Mutating a minibinder against an HTH cro/C1-type protein

The starting design is a helical minibinder of 87 residues that rests mainly its first and third helices against the target, an HTH cro/C1-type domain-containing protein from Hyphomicrobiales. Every structure and every effect on binding described here comes from computation, not from experiment.

Target sequence: MEFGSRLKEWRGHRRMSQLDLAMAAGISARHLSFLETGRSTPSEGMILRLASVLDVPAREQGTLFTAAGYRPRVAARPATGLDAMPQAVAHAIRLMLDRHDPYPGLVFDHQYTVLLTNPAFQALVDATGVPFKPGENFLDGFLGAESVRSLVVNWEAAAADLVQRVRMEAWLQGPRSPLQRRLNRLVADPAVAVAIENFPATDRLPVLPIELRLGDAALSFITTLSTFGSTQDALVEGVLIESFFPADDATRRFFGQGGRDVQ

Starting binder: SLEEAERELRELAERKLKSEPGNPSVEFLEELFDASKKIFDEHKNEDPEIVREYKLWLIDLARMIIQKTGDPEKIKKFKDFIKEVLS

The predicted pose of the binder on its target:
Amino acid sequence: MEFGSRLKEWRGHRRMSQLDLAMAAGISARHLSFLETGRSTPSEGMILRLASVLDVPAREQGTLFTAAGYRPRVAARPATGLDAMPQAVAHAIRLMLDRHDPYPGLVFDHQYTVLLTNPAFQALVDATGVPFKPGENFLDGFLGAESVRSLVVNWEAAAADLVQRVRMEAWLQGPRSPLQRRLNRLVADPAVAVAIENFPATDRLPVLPIELRLGDAALSFITTLSTFGSTQDALVEGVLIESFFPADDATRRFFGQGGRDVQ
Amino acid sequence: SLEEAERELRELAERKLKSEPGNPSVEFLEELFDASKKIFDEHKNEDPEIVREYKLWLIDLARMIIQKTGDPEKIKKFKDFIKEVLS
Repeated sequence: MEFGSRLKEWRGHRRMSQLDLAMAAGISARHLSFLETGRSTPSEGMILRLASVLDVPAREQGTLFTAAGYRPRVAARPATGLDAMPQAVAHAIRLMLDRHDPYPGLVFDHQYTVLLTNPAFQALVDATGVPFKPGENFLDGFLGAESVRSLVVNWEAAAADLVQRVRMEAWLQGPRSPLQRRLNRLVADPAVAVAIENFPATDRLPVLPIELRLGDAALSFITTLSTFGSTQDALVEGVLIESFFPADDATRRFFGQGGRDVQ
Repeated sequence: SLEEAERELRELAERKLKSEPGNPSVEFLEELFDASKKIFDEHKNEDPEIVREYKLWLIDLARMIIQKTGDPEKIKKFKDFIKEVLS
């Protein structure tokens, strides 16, 4: 049981005395000293309060619970992805994804592991063989798979844009994080390196559509990234919902019913 | 410790990106570069993974600064850094 030592480490990192933390958390300095030395066991509510005062990132908060002897909510193995979220939140995510049909949508975690796809996205996967099934990694597929490079007409521009977005997310996770390591491996590919060189990072004013060739169909999408809570917090702590919207009428007709807009 | 220093680095990134979503300033990139370089310099002789991974990280930051800054002295500074690291 290492809760006390982890608590002390976080407190020291925030440059707070025991008195400072105790006052901010609404407990006595003696109680905090007992927590740090292992003489007292924190409640889950106390852990949440201390983590809030210390501004502990959500991904590190689970470690504090485990160090205090609390088990993950999934008894047999650690909860991941949507299983790690409250049931109401997971339900809302599924509803948002389903309501985006007939246009493609997917959900992935902050490592870009695909968690869910809606029927339109699954149909695209089935038709093209692109490696975006649940459990597969979206970055590995988009940047590394030949099937994706062949499908996406403007692959270089789209790849460079994706790398820039992921680079900013990797900064939030750190230089030796799994996301940063994955990005490093993927950008070592000469095709990705050339894409980055041809489309250097700049301030974005226009939206960059993703253009696909599917048989005889030329399809164009604008994508959005949706989160629960603050966008920056979700890039580190939550899941991301990527929704593909038709960028032209031909794409809308390809997926939709007739030519009338939804009222 | 390395763990503590890396935690501070992530907190720096988090604070800055919360205030300016989607478009980090040159000043933010320089702060992140300087903090990362300090960690690299302090630990490069202790852990070979630090050398490899921090070099890639610092090169990426330097390239982004070069792309966003209009200052010829900064462009030269960071180009010289990339050349030195790759040599």

Binder helix 1 runs along target residues Leu172 to Arg176, while helix 2 and the loop before it meet the target's Trp171. Helix 3 reaches across the site from Arg167 to Asn184. Three acidic binder residues, Glu6, Glu53 and Asp60, form salt bridges with the target's Arg176, Arg181 and Arg167, respectively. All mutations are in the binder, and each mutant is built from and compared with the incumbent, the best design so far.

What happens when Glu14, in helix 1, changes to Lys?

Prediction: The mutation is expected to help, and this mutant becomes the incumbent. Glu14 only grazes the target's Leu172, whereas lysine lies against it. Binder Lys18 also gains a salt bridge with target Glu237, although binder Trp57 loses its contact with target Gly174. A long, positive side chain probably suits a spot with both a leucine and acidic residues nearby.

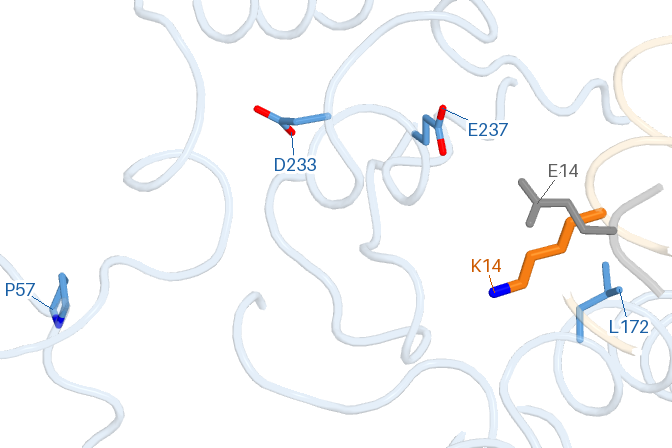
Glu14 to Lys, with the old side chain in gray, the new one in orange, and target residues including Leu172, Asp233 and Glu237 in blue. Only one of the repeated predictions is pictured each time, with dashes for its possible hydrogen bonds; the description keeps to bonds found in a majority of the models.

What about Asn23 to Pro in the loop, Phe28 to Lys in helix 2 and Leu86 to Lys in helix 4?

Prediction: Predicted affinity increases, and all three mutations are carried forward. Pro23 meets the target's Asp203, where asparagine has no lasting contact. Positions 28 and 86 make no consistent target contact in either design. The binder shifts so that its Glu6 replaces its Glu3 as the partner of target Arg176, its Leu9 moves from target Trp171 to Pro175, and its Ala13 reaches target Leu172. Proline may stiffen the loop, but no single mutation can be credited.

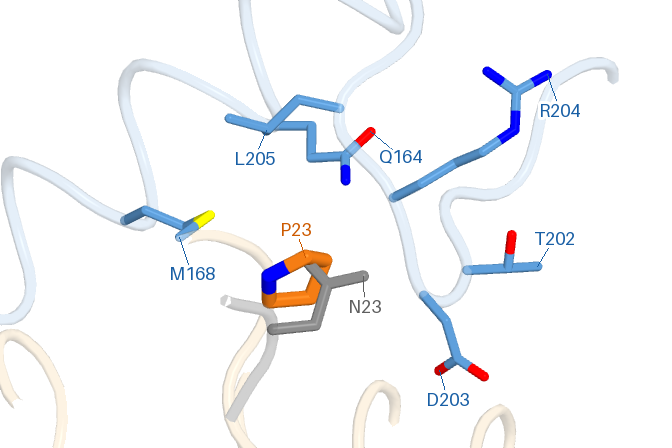
Asn23 to Pro near target Met168, Thr202 and Asp203, with the old binder overlaid on the new pose.

How does Trp57 to Ile, in helix 3, fare?

Prediction: This mutant is predicted to bind far worse. Trp57 touches the target's Ala170, Trp171, Gly174, Pro175 and Gln180, and with isoleucine the binder cannot be placed reliably. A small branched side chain presumably cannot cover the surface that the broad indole ring spans.

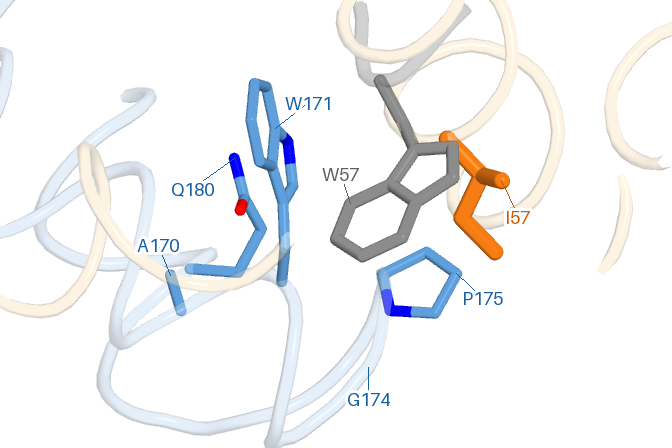
Trp57 to Ile, overlaid on the earlier pose, beside target Trp171, Pro175 and Gln180.

And its neighbor, Leu56 to Ala?

Prediction: The change is predicted to diminish binding, so Leu56 stays. Leucine rests against the target's Asn184, which alanine hardly reaches. The lost packing is the likely cost.

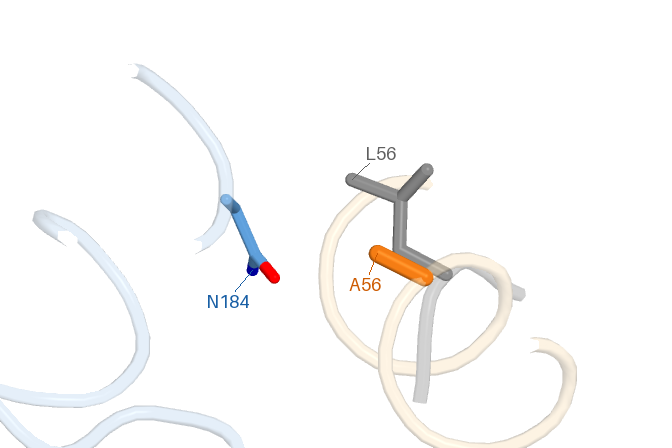
Leu56 to Ala beside target Asn184.

What does Glu6 to Tyr do in helix 1?

Prediction: It is predicted to be strongly deleterious. Glu6 pairs with the target's Arg176, and the mutant has no dependable pose. Tyrosine removes the negative charge and adds bulk, and either could be responsible.

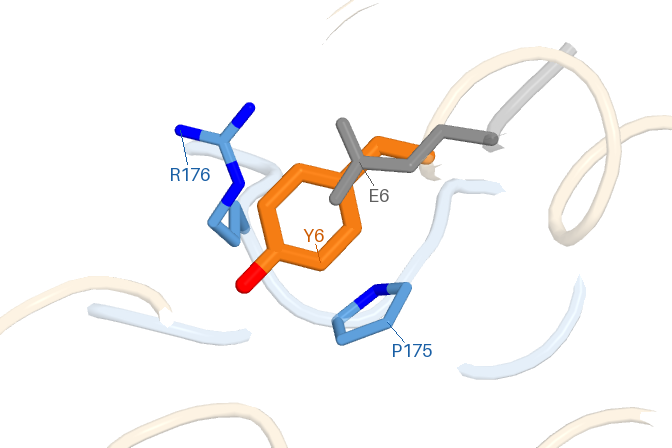
Glu6 to Tyr, overlaid on the earlier pose, near target Pro175 and Arg176.

What if Pro24 to Gln in the loop is paired with Asp60 to Arg in helix 3?

Prediction: Predicted affinity decreases sharply. In the incumbent, Pro24 brushes the target's Met168 and Trp171, and Asp60 forms a salt bridge with target Arg167. The mutant's placement is uncertain. Repulsion between two arginines is a plausible cause, though losing the proline may also matter.

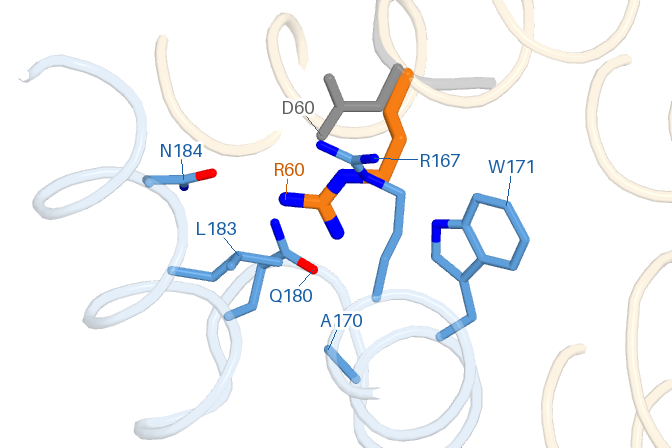
Asp60 to Arg, overlaid on the earlier pose, near target Arg167, Trp171 and Gln180.

How does Ala13 to Val in helix 1 combine with Ile50 to Leu and Leu61 to Met in helix 3?

Prediction: Together they are expected to hurt a great deal. The three positions keep their respective target partners, Leu172, Arg176 and Trp171, and Val13 also reaches Trp171. The binder shifts, however, and loses the links from its Glu6 to Arg176, its Leu9 to Pro175 and its Leu17 to Trp171. New hydrogen bonds, from binder Trp57 to the backbone of target Trp171 and from binder Asp60 to target Gln180, apparently do not compensate. Even conservative swaps can rearrange a modelled interface.

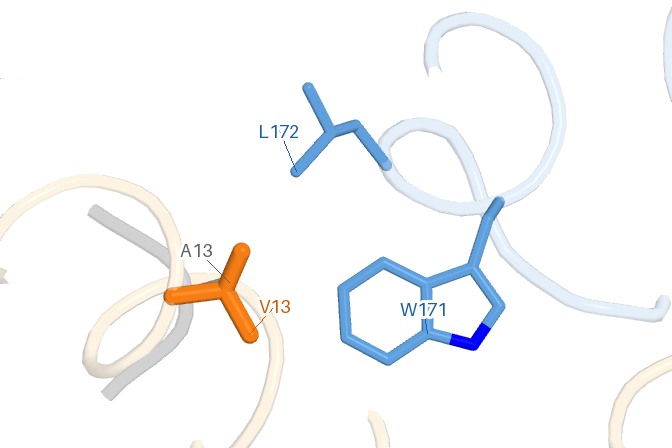
Ala13 to Val beside target Trp171 and Leu172, with the old binder overlaid on the new pose.

What comes of Ala13 to Met and Leu17 to Phe in helix 1, with Trp57 to Asn in helix 3?

Prediction: The trio is predicted to diminish binding greatly. In the incumbent, Ala13 touches target Leu172, and Leu17 touches both Leu172 and Trp171. No trustworthy pose emerges for the mutant. Losing the wide footprint of Trp57 could be enough, as the isoleucine mutant suggests, but the larger helix 1 residues may also crowd the site.

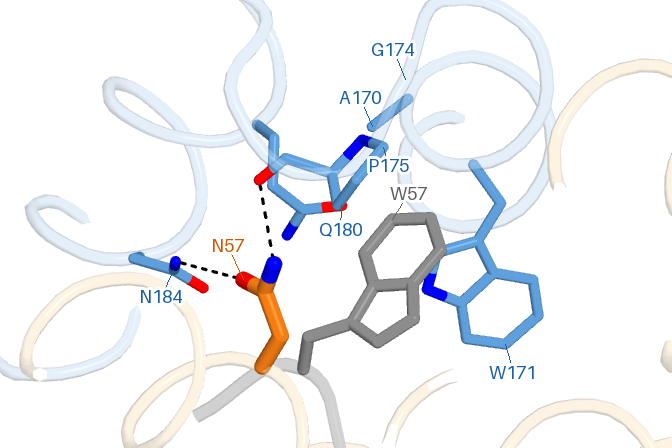
Trp57 to Asn among target Trp171, Pro175, Gln180 and Asn184.

What is the effect of Arg10 to Phe in helix 1?

Prediction: The mutant is predicted to bind much worse. Both side chains lie against the target's Gln173, and the only contact lost is between binder Trp57 and target Ala170. These contacts do not explain so large a drop.

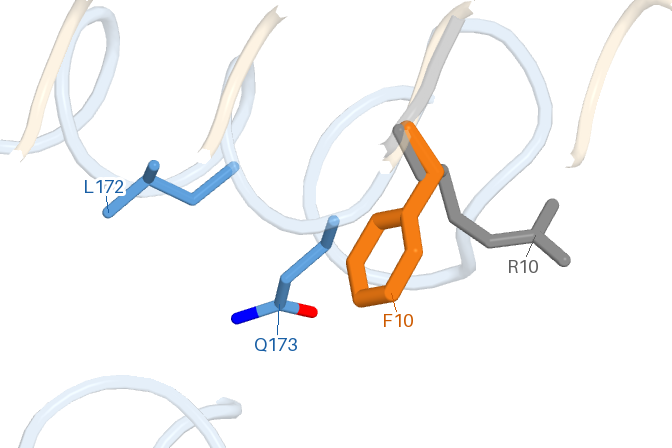
Arg10 to Phe beside target Leu172 and Gln173, with the old binder overlaid on the new pose.

What about Gly22 to Gln in the loop, with Asp60 to Tyr and Gln67 to Gly in helix 3?

Prediction: This combination is predicted to be highly deleterious. Gly22 only skims target Met168, and Gln67 skims target Pro200 and Ala201, while Asp60 holds the salt bridge to Arg167. The mutant finds no clear position on the target. The missing bridge is again a suspect, although removing a loop glycine and putting one in a helix could also disturb the fold.

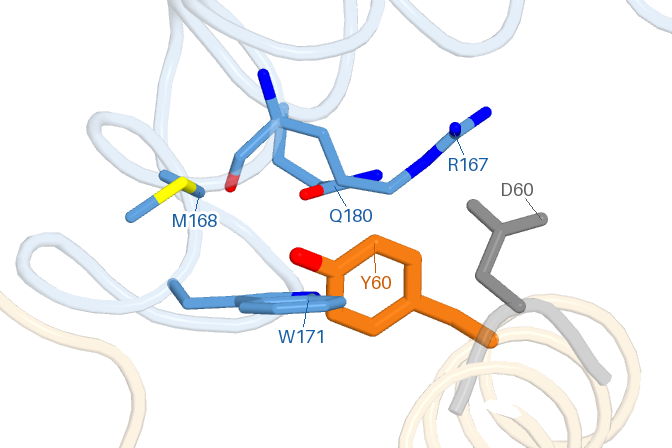
Asp60 to Tyr, overlaid on the earlier pose, near target Arg167, Met168 and Trp171.

How does helix 1 respond to Glu6 to Asn?

Prediction: Predicted affinity decreases steeply. Asn6 makes no lasting target contact, and the binder shifts so that its Glu3 pairs with target Arg176 instead. Binder Leu9 and Arg10 leave target Pro175 and Gln173 for Trp171, and binder Ala13 loses target Leu172. Since both a small and a bulky neutral residue fare poorly here, the charge of Glu6 probably matters.

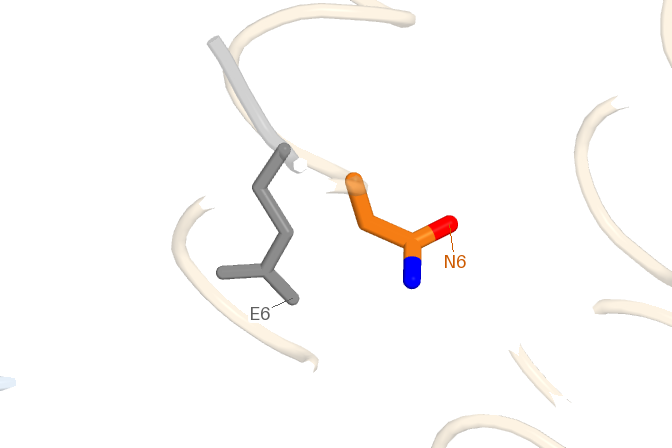
Glu6 to Asn, with the old binder overlaid on the new pose.

What does Leu9 to Ile do, one turn further along?

Prediction: It is expected to hurt badly. Leu9 sits against the target's Pro175, but Ile9 meets Trp171 in a shifted pose. Binder Glu3 again takes target Arg176 from Glu6, while binder Ala13 and Leu17 lose target Leu172 and Trp171, respectively. The two side chains are equal in size, so shape is the likely issue: isoleucine branches closer to the backbone.

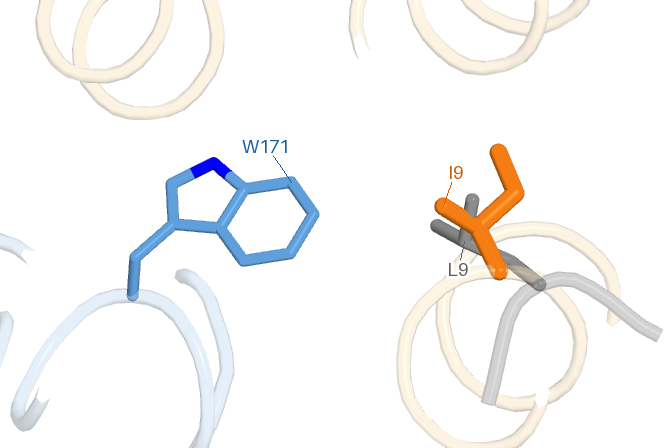
Leu9 to Ile beside target Trp171, with the old binder overlaid on the new pose.

What if Leu32 to Tyr in helix 2 accompanies Trp57 to Thr in helix 3?

Prediction: The double mutant is predicted to bind far worse. Both original residues press against the target's Trp171, and their replacements yield no reliable complex. This fits the other Trp57 substitutions, although the share due to Tyr32 cannot be separated.

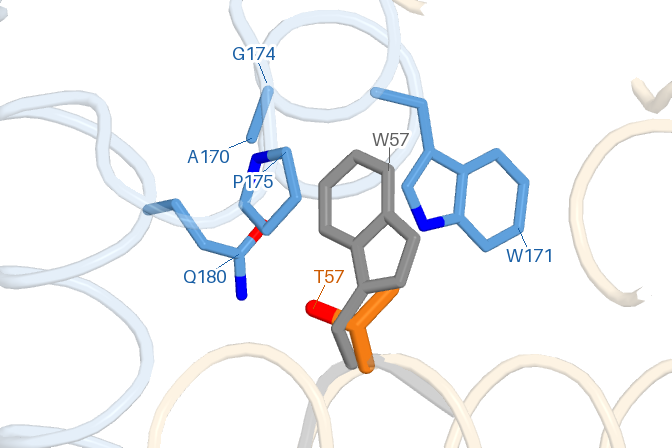
Trp57 to Thr, overlaid on the earlier pose, beside target Trp171, Gly174 and Pro175.

How do Lys16 to Ile in helix 1 and Met64 to Leu in helix 3 fare?

Prediction: The pair is predicted to boost binding, and this mutant becomes the incumbent. Position 16 has no regular target contact before or after. Leu64 keeps methionine's contact with target Trp171 and adds one with Arg167. Binder Arg10 gains target Leu172 and Gly174, binder Ala13 trades Leu172 for Trp171, and binder Lys18 loses Leu172. Leucine may fit more snugly, but an indirect effect of Ile16 cannot be excluded.

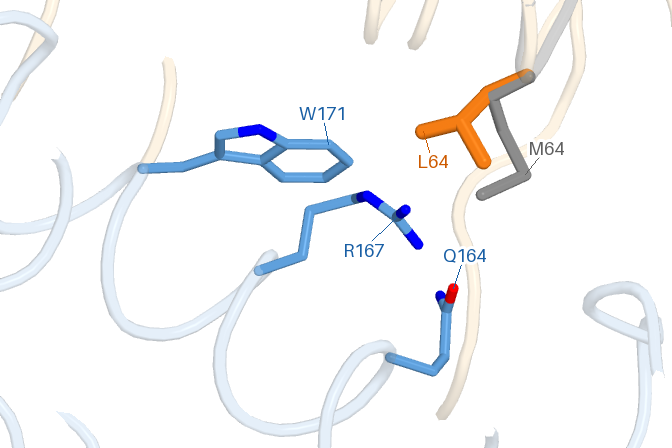
Met64 to Leu near target Gln164, Arg167 and Trp171, with the old binder overlaid on the new pose.

What follows from Pro24 to Leu in the loop, Leu32 to Tyr in helix 2 and Tyr54 to Gln in helix 3?

Prediction: They are predicted to diminish binding severely. Pro24 and Leu32 both touch target Trp171, and Tyr54 lies against target Pro175 and Arg176. The mutant cannot be positioned with confidence. Crowding around the tryptophan, loss of the Tyr54 ring, or both could be to blame.

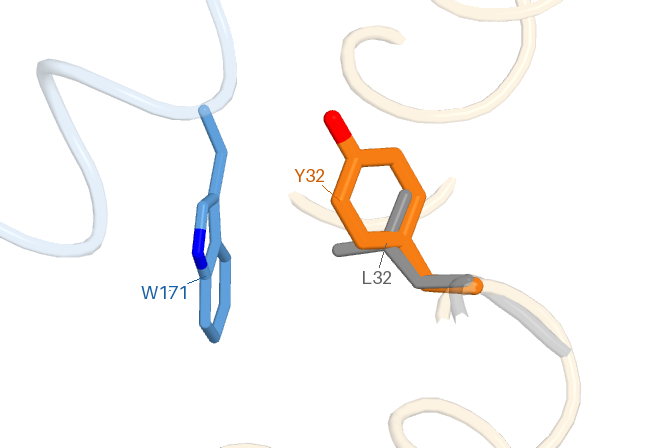
Leu32 to Tyr, overlaid on the earlier pose, beside target Trp171.

What about Arg7 to Ile and Arg15 to Asp in helix 1, with Leu29 to Val in helix 2?

Prediction: The set is predicted to be about neutral, and the incumbent stays. Positions 7 and 15 have no persistent target contact in either design, which may explain their tolerance. The shorter Val29 only grazes target Trp171, where leucine packs against it. Binder Ala13 gains target Leu172, while binder Leu64 loses target Arg167.

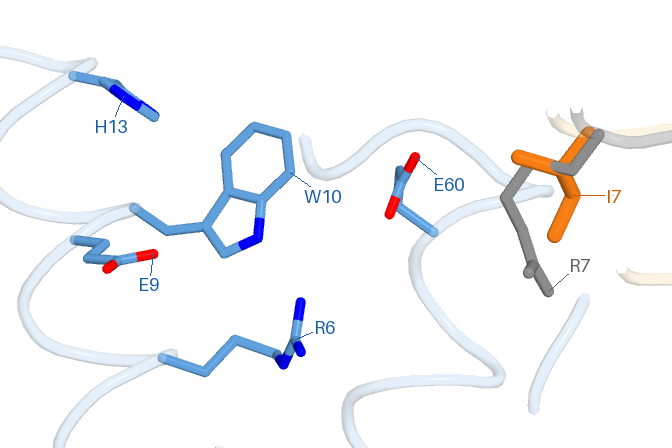
Binder Arg7 to Ile, with the target's Arg6, Glu9, Trp10, His13 and Glu60.

What happens with Leu9 to Ala and Arg10 to Gly in helix 1, plus Lys68 to Arg in helix 3?

Prediction: Predicted affinity decreases greatly. Leu9 and Arg10 together cover target Leu172 to Pro175, and Lys68 forms a salt bridge with target Asp203. The mutant has no well-defined pose. Arginine keeps the charge at position 68, so shortening the two helix 1 side chains seems the likelier cause, though neither change is tested alone.

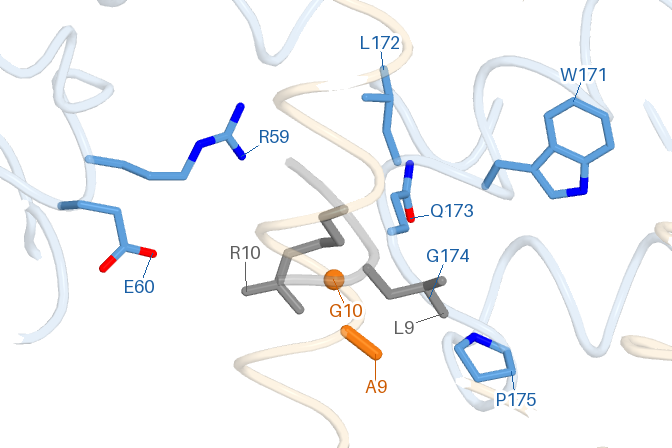
Binder Arg10 to Gly and Leu9 to Ala, with target residues including Trp171 through Pro175.

The best design overall carries Glu14 to Lys, Lys16 to Ile, Asn23 to Pro, Phe28 to Lys, Met64 to Leu and Leu86 to Lys. It is predicted to bind far better than the starting design, and its interface is modelled with confidence.

Final binder: SLEEAERELRELAKRILKSEPGPPSVEKLEELFDASKKIFDEHKNEDPEIVREYKLWLIDLARLIIQKTGDPEKIKKFKDFIKEVKS

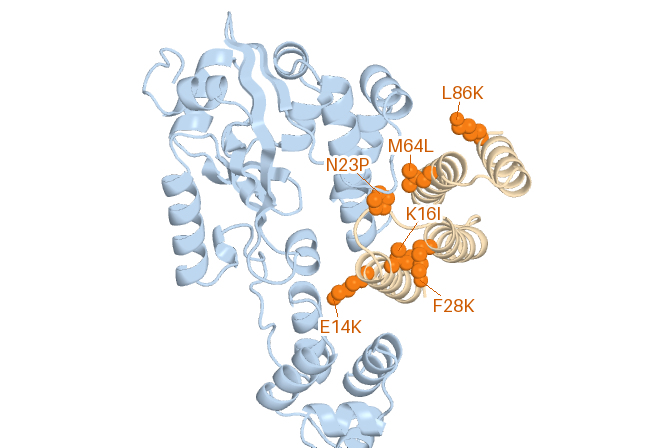
The final complex, with the target in pale blue, the binder in pale orange and the side chains that differ from the start as orange spheres.

What does this target want from a binder?

The predictions favor a nonpolar cradle around the target's Trp171, built from binder Ala13, Leu17, Pro24, Leu29, Leu32, Trp57, Leu61 and Leu64. Single mutations support a broad aromatic ring at binder position 57, leucine at 9 against target Pro175, leucine at 56 against target Asn184, and arginine over phenylalanine at 10. Binder Ile50 and Tyr54 extend the packing to target Arg176.

Around that core, the predictions favor complementary charges. Acidic binder residues at 6, 53 and 60 face the target's Arg176, Arg181 and Arg167, and lysines at 14 and 68 face its Asp233 and Asp203. Lys14 also touches target Leu172 and makes a backbone hydrogen bond with target Gln232.

The predictions disfavor shrinking Trp57 or Leu56, neutralizing Glu6 and putting isoleucine at position 9. Replacing Asp60 or enlarging Leu32 to tyrosine also looks risky, though that evidence comes only from combined mutations.